Side-chain variants of a minibinder against a bacterial ester cyclase

The target is a bacterial ester cyclase, or possibly one domain of it. The site combines a methionine-rich helix, the C-terminal tail, and nearby strands and loops.

Target sequence: MTNSEVSDQILKDFNSANWDGWKSAIADNAKMEDMATGQVAEGADACLAYAQQWKSMYPDMIGTLNNRIESGNTLVEECTWVGTNTGEIPMPDGSKIPATGKSVTVNNVLIFTFENGKMTSFKNYLDMMSMMGQLGLAG

Starting binder, 83 residues: SRLRRRIRRELERFRRAVERGEPSEELIRRVVEALEEAVRRSGDPYFRFMLSVARKLLRMYRRGEATDDDFKSFIAVLGFFLN

Modelled complex:
């Protein structure tokens, strides 16, 4: 499978909450960085927990790939995410935003690195102000 | 920065009051006023966003519509952008 095909499967498995499939595409020593919150996950189990955290906040969340740029072992992907916030939102300082019941449509950029057909790192650049505004927290 | 430190102090006073079950309009207003100064002096879009969050809570509080969940959300969101 090409890196783009592996990435397509990662998105499909996230959307369907197929966590065994999702984790199978992740290197054992993979690293994830959330560039909006500063969260770092090291190792495949921690990366899986990060992905599952999003589904716990937005159980119906679905991502759509809008654009992909591939250079060597790096993918840059523009995605749109739609979901309904029915779970608590944990914050980096240990506080939580209670579930709002609001739906969001947010965009991000994911930067993936691959080795031997597995994802070894990704960075998530999410528009947190847009998301918080759509949750009804501003106005 | 000095602007962020003032906002953090007022937010912490509000957070403690919420923990005691004693939120007040005055404590919310002090956060709003700190953010208004920050917006005037900086123009930083994060300060504008935080101000809109604080003003919404103040309006909800004045109408008797603010819940404990609204206080928690306010504290979490501002805390996030102040770090």
């Amino acid at each position: 499978m090409t890196n783009s095909e592996v990435s397509d499967q990662i998105l499909k498995d996230f959307n369907s909450a197929n966590w065994d499939g999702w984790k199978s595409a992740i290197a054992d020593n993979a690293k994830m960085e959330d560039m909006a919150t500063g969260q770092v996950a090291e190792g495949a189990d921690a990366c899986l927990a990060y992905a599952q955290q999003w589904k716990s906040m937005y159980p119906d969340m679905i991502g759509t790939l809008n654009n992909r740029i591939e250079s060597g072992n790096t993918l840059v992907e523009e995605c749109t995410w739609v979901g309904t916030n029915t779970g608590e939102i944990p914050m980096p300082d240990g506080s939580k935003i209670p579930a709002t019941g609001k739906s969001v449509t947010v965009n991000n950029v994911l930067i993936f690195t691959f080795e031997n057909g597995k994802m070894t790192s990704f960075k998530n650049y999410l528009d947190m102000m847009s998301m918080m505004g759509q949750l009804g927290l501003a106005g | 920065s000095r602007l962020r430190r003032r906002i953090r102090r007022e937010l912490e006073r509000f957070r403690r009051a919420v923990e005691r079950g004693e939120p007040s309009e005055e404590l919310i207003r002090r956060v709003v006023e700190a953010l208004e100064e920050a917006v005037r002096r900086s123009g930083d879009p994060y300060f504008r966003f935080m101000l809109s969050v604080a003003r919404k809570l103040l309006r909800m509080y004045r109408r008797g519509e603010a819940t404990d969940d609204d206080f928690k959300s306010f504290i979490a969101v501002l805390g996030f952008f102040l770090n």

All structures and binding outcomes here are predicted by a model, and none is measured. Each candidate is compared with the reference, the best design so far. At the start, binder helix 3 lies along target M129, M132 and the tail from G136 to G139. Helix 4 shares that surface and also reaches target A36, T37, M91, P92, P98 and M128.

The first candidate makes two swaps in helix 4, S73→V and F81→A. Binder S73 grazes target I97, P98 and L137, while F81 rests against M129 and M132. By the model, this candidate is far less likely to bind, and it has no reliable placement. Taking an aromatic ring away from the methionines is a plausible cause, though the valine may contribute.

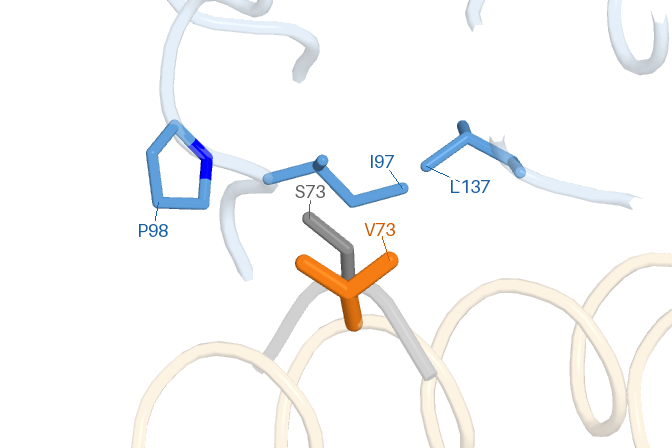
S73→V beside target I97, P98 and L137, with the old side chain gray, the new one orange and target residues blue. Dashes in these pictures mark polar contacts in a single prediction; the description keeps to bonds found in a majority of the models.

Y46→N replaces a helix 3 tyrosine that lies against target M129. The model rates this candidate more likely to bind, and it becomes the reference. The smaller, polar asparagine only brushes M129. The ring therefore seems dispensable, but the contacts do not explain the gain.

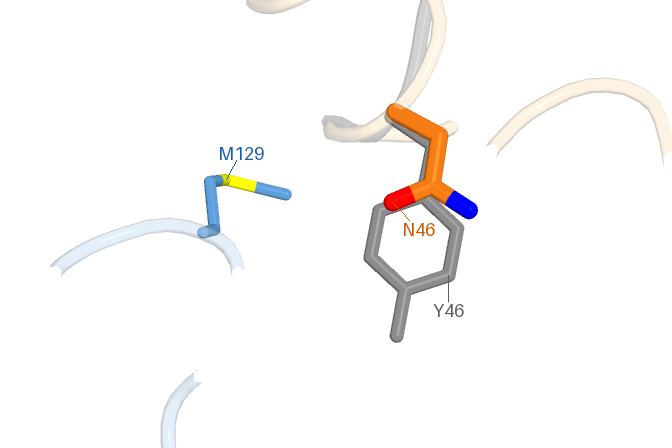
Y46→N with target M129.

P45→Y and F49→V come together in helix 3. Binder P45 lightly touches target M129, and F49 covers M129, M132, G133 and A138. Binding is predicted to be much less likely. The binder shifts: Y45 hydrogen-bonds to the backbone of target M128 and M129, while V49 scarcely reaches the methionines. New contacts form elsewhere, but binder V53 leaves target L137, K56 loses its bond to G136, and K72 leaves P98. Valine may be too short to stand in for the ring, although neither swap is tested alone.

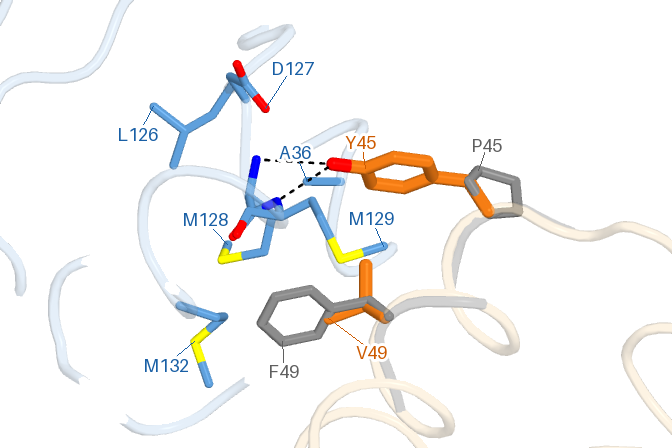
P45→Y and F49→V near target A36, M128, M129 and M132, with the old binder overlaid on the new pose.

S52→Q alters a helix 3 residue whose backbone hydrogen-bonds to that of target G139. By the model, the candidate is less likely to bind. Q52 just reaches target A138, and binder R59 loses its own bond to G139. The longer side chain probably disturbs the seating of the tail.

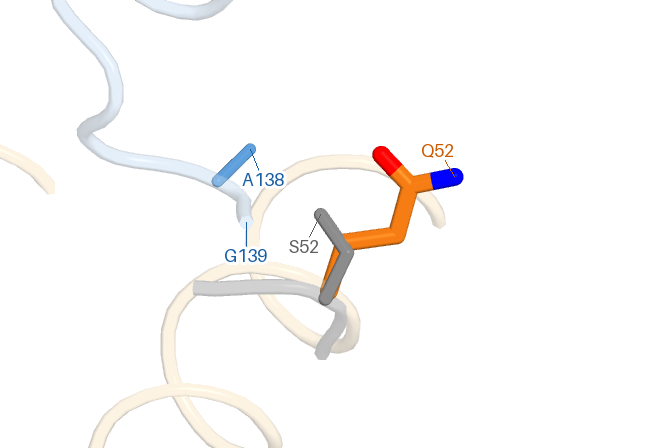
S52→Q with target A138 and G139.

The next candidate pairs V53→Y with R59→L in helix 3. Binder V53 sits against target L137 and A138, and R59 hydrogen-bonds to the G139 backbone. The model finds binding far less likely and settles on no dependable arrangement. Tyrosine may crowd the tail, and a leucine side chain cannot donate a hydrogen bond, so either could be responsible.

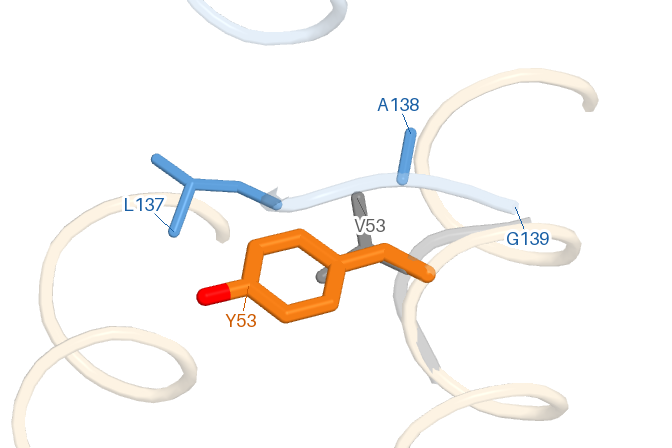
V53→Y overlaid on the earlier pose, with target L137, A138 and G139.

D69→R and A76→M both fall in helix 4, where D69 contacts target P98 and A76 skims M91, S95, K96 and I97. This pair is much less likely to bind, by the model, and the complex is uncertain. Charge reversal at one position or extra bulk at the other might account for it.

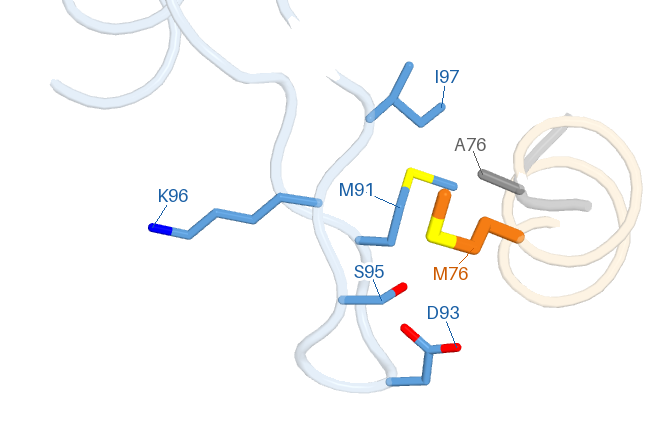
A76→M with target M91, D93, S95, K96 and I97.

S52→N returns to the binder serine that shares a backbone hydrogen bond with target G139. The prediction makes binding far less likely, with no trustworthy pose. Asparagine and glutamine both preserve polarity yet fare worse, which suggests that serine's small size matters.

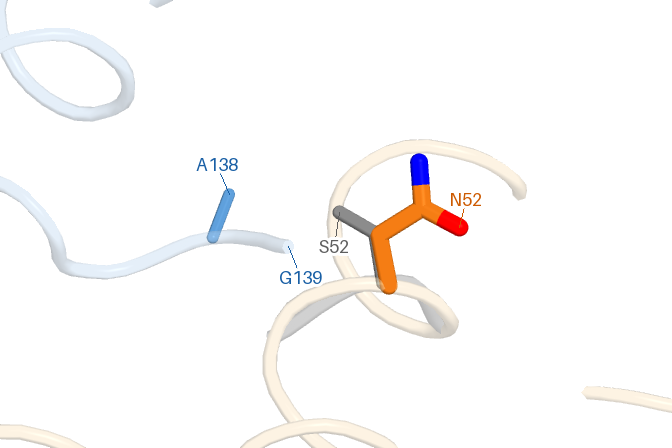
S52→N overlaid on the earlier pose, with target A138 and G139.

Another candidate combines S52→W, at the same contact with target G139, and V77→I. Binder V77, in helix 4, nestles against target I97, M132 and L137. By the model, binding is far less likely, and the binder cannot be placed with confidence. Tryptophan would exceed the apparent size limit at position 52, but the effect of isoleucine cannot be separated.

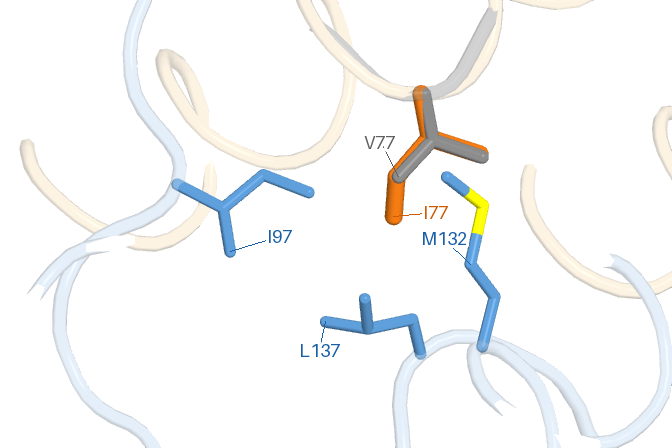
V77→I overlaid on the earlier pose, with target I97, M132 and L137.

K72→W replaces a helix 4 lysine that leans on target P98. The model judges the candidate much less likely to bind and gives no reliable complex. Aromatic rings often stack well on proline, but a rigid indole may be too bulky for this spot.

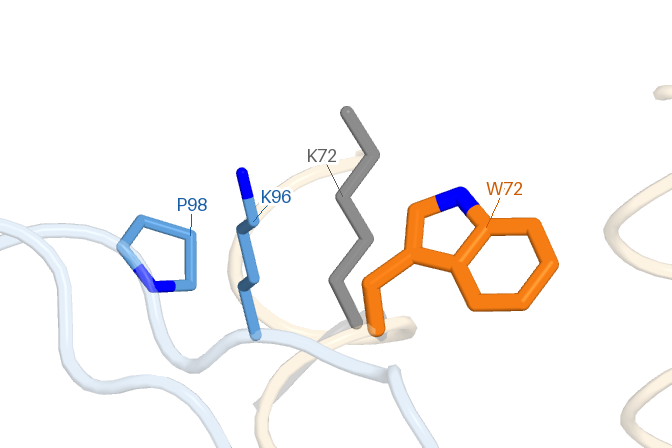
K72→W overlaid on the earlier pose, with target K96 and P98.

M60→L in helix 3 and L78→M in helix 4 change residues with no consistent target contact. The candidate is more likely to bind, by the model, and both swaps join N46 in the reference. Neither new residue engages the target steadily, although binder N46 now rests against target M129. Adjusted packing within the binder is a possible reason, and either swap or both could supply it.

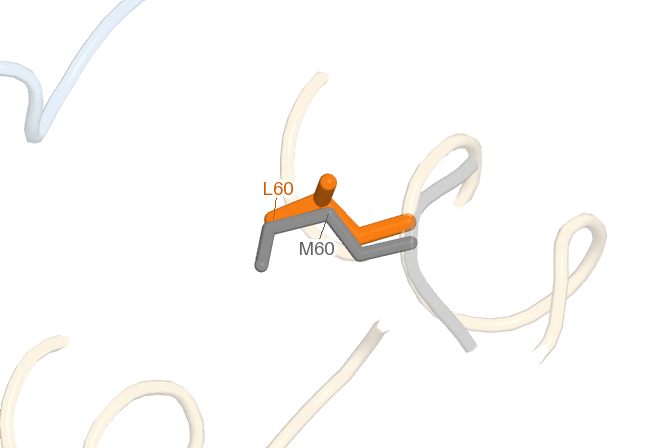
M60→L, with no target residue close enough to draw.

F71→Y adds a hydroxyl to a helix 4 residue that makes no lasting contact with the target. Predicted binding is about as likely as before, so the reference keeps F71. The tyrosine also stays clear of the target, which probably explains the tolerance.

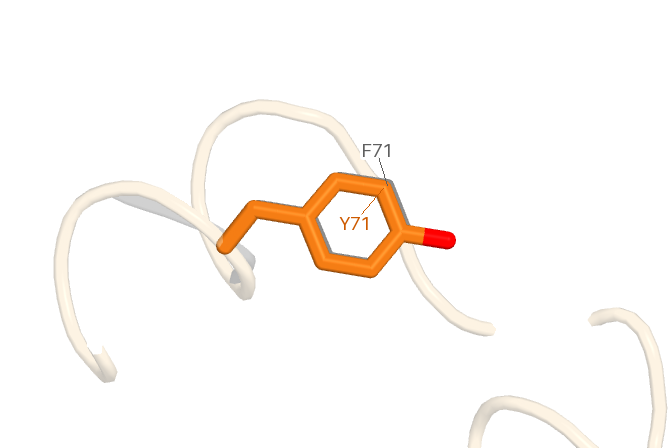
F71→Y, with no target residue within drawing distance.

K72→E reverses the charge of the binder lysine beside target P98. The model finds this candidate more likely to bind, and E72 is carried forward. Glutamate keeps the P98 contact and adds target K96, while binder N46 eases away from M129. A negative side chain plausibly suits the neighbouring K96 better than a positive one, though the modelled contact is packing and no salt bridge is established.

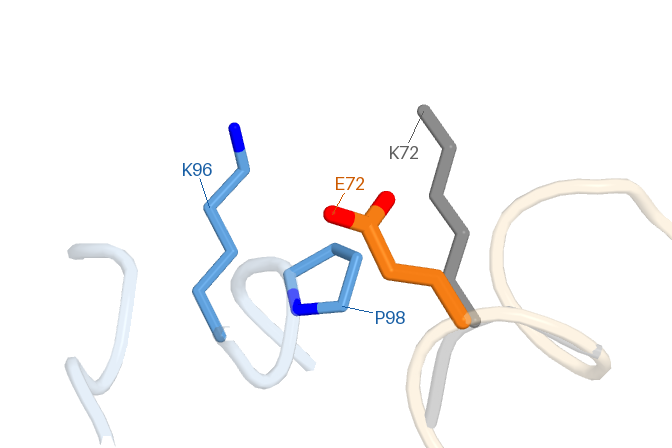
K72→E with target K96 and P98.

R59→M replaces the binder arginine that hydrogen-bonds to the backbone of target G139. By the model, binding becomes far less likely, and no dependable pose emerges. Methionine is long and flexible but lacks arginine's charge and hydrogen-bond donors, which the end of the target chain appears to need. The earlier candidate containing R59→L fits this reading.

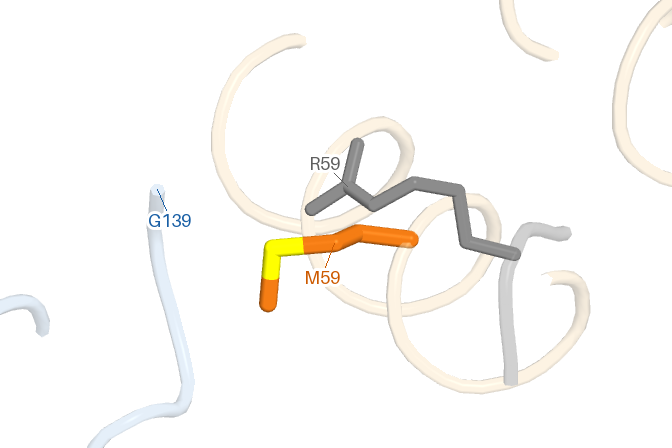
R59→M with target G139.

A76→M is next combined with F81→L. Binder A76 lightly touches target M91 and S95 to I97, and F81 lies on M129 and M132. The candidate is predicted to be much less likely to bind. It adopts a different pose, with binder M76 against target V76 and I111, and binder L81 against target V109. Crowding at position 76, loss of the ring at 81, or both may disfavor the original fit.

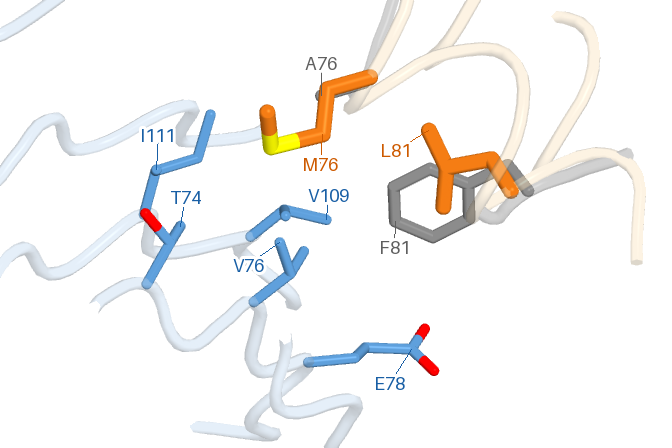
A76→M and F81→L near target V76, V109 and I111, with the old binder overlaid on the new pose.

A76→F changes only the binder alanine facing target M91, S95, K96 and I97. The model rates binding far less likely and cannot place the binder reliably. Alanine's light contacts seem to mark a tight space, an inference consistent with both candidates containing A76→M.

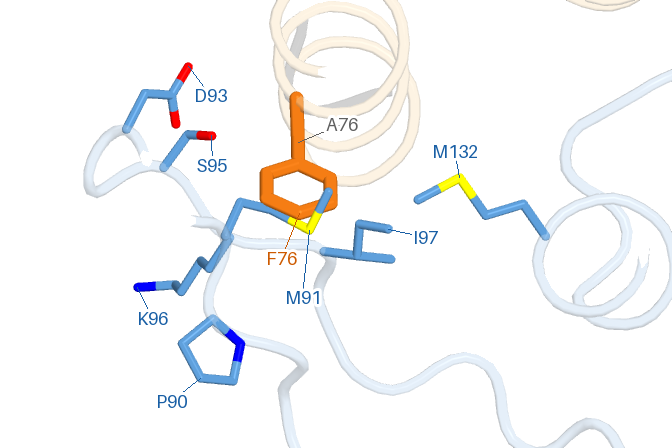
A76→F overlaid on the earlier pose, with target M91, S95, K96, I97 and M132.

D69→L replaces the binder aspartate against target P98 with a hydrophobic residue of similar shape. Binding is much less likely, by the model, and the arrangement is uncertain. Together with the candidate containing D69→R, this suggests a preference for an acidic residue, although the proline contact alone does not explain it.

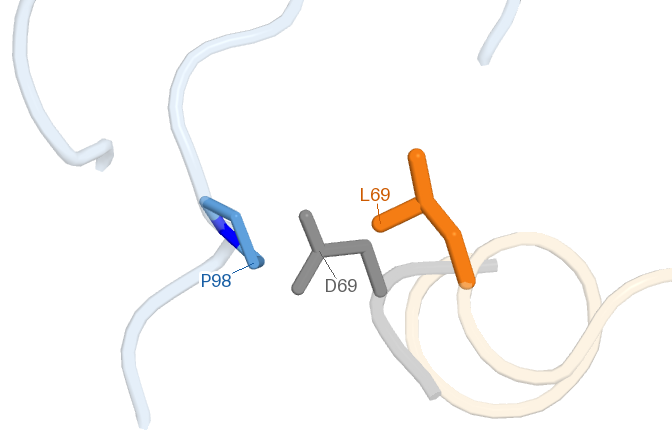
D69→L with target P98.

F81→W enlarges the binder ring that lies on target M129 and M132. The model finds this candidate less likely to bind. W81 contacts target M128 and M132, while binder V53, K56 and F80 lose their packing against L137, A138 and M128, respectively. The larger ring probably loosens the fit across the interface.

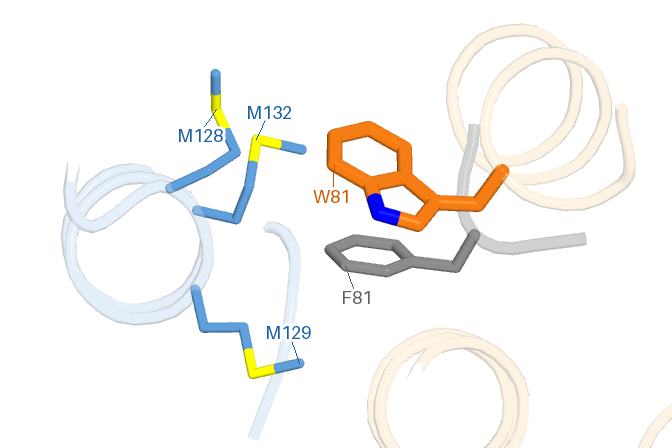
F81→W with target M128, M129 and M132.

The best design overall carries Y46→N, M60→L, K72→E and L78→M. By the model, it is far more likely to bind than the starting binder, and its interface is predicted with confidence.

Final sequence: SRLRRRIRRELERFRRAVERGEPSEELIRRVVEALEEAVRRSGDPNFRFMLSVARKLLRLYRRGEATDDDFESFIAVMGFFLN

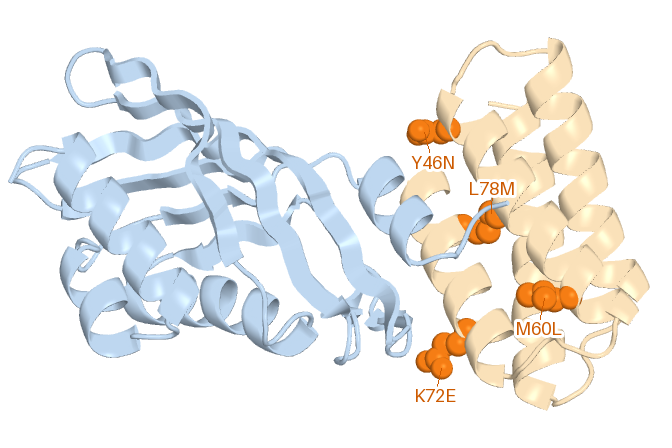
The whole final complex, with the target pale blue, the binder pale orange and side chains that differ from the start as orange spheres.

The predictions favor a binder with phenylalanines at 49, 80 and 81 covering the target's methionine-rich surface, flanked by V53 against L137 and A138 and V77 against I97. Of these, only position 81 is varied alone, so the case for the others rests on contacts and, except for F80, paired swaps. Along the target's tail, they favor a small serine at 52, with K56 and R59 donating hydrogen bonds to the backbone. Near target K96 and P98 they favor acidic residues at 69 and 72, with a small alanine at 76. At or beyond the edge of the interface, N46 and the L60 and M78 pair are preferred, and position 71 accepts phenylalanine or tyrosine. The swaps to avoid, by the model, are those that enlarge 52 or 76, put tryptophan at 72 or 81, or trade the charge at 59 or 69 for a hydrophobic side chain.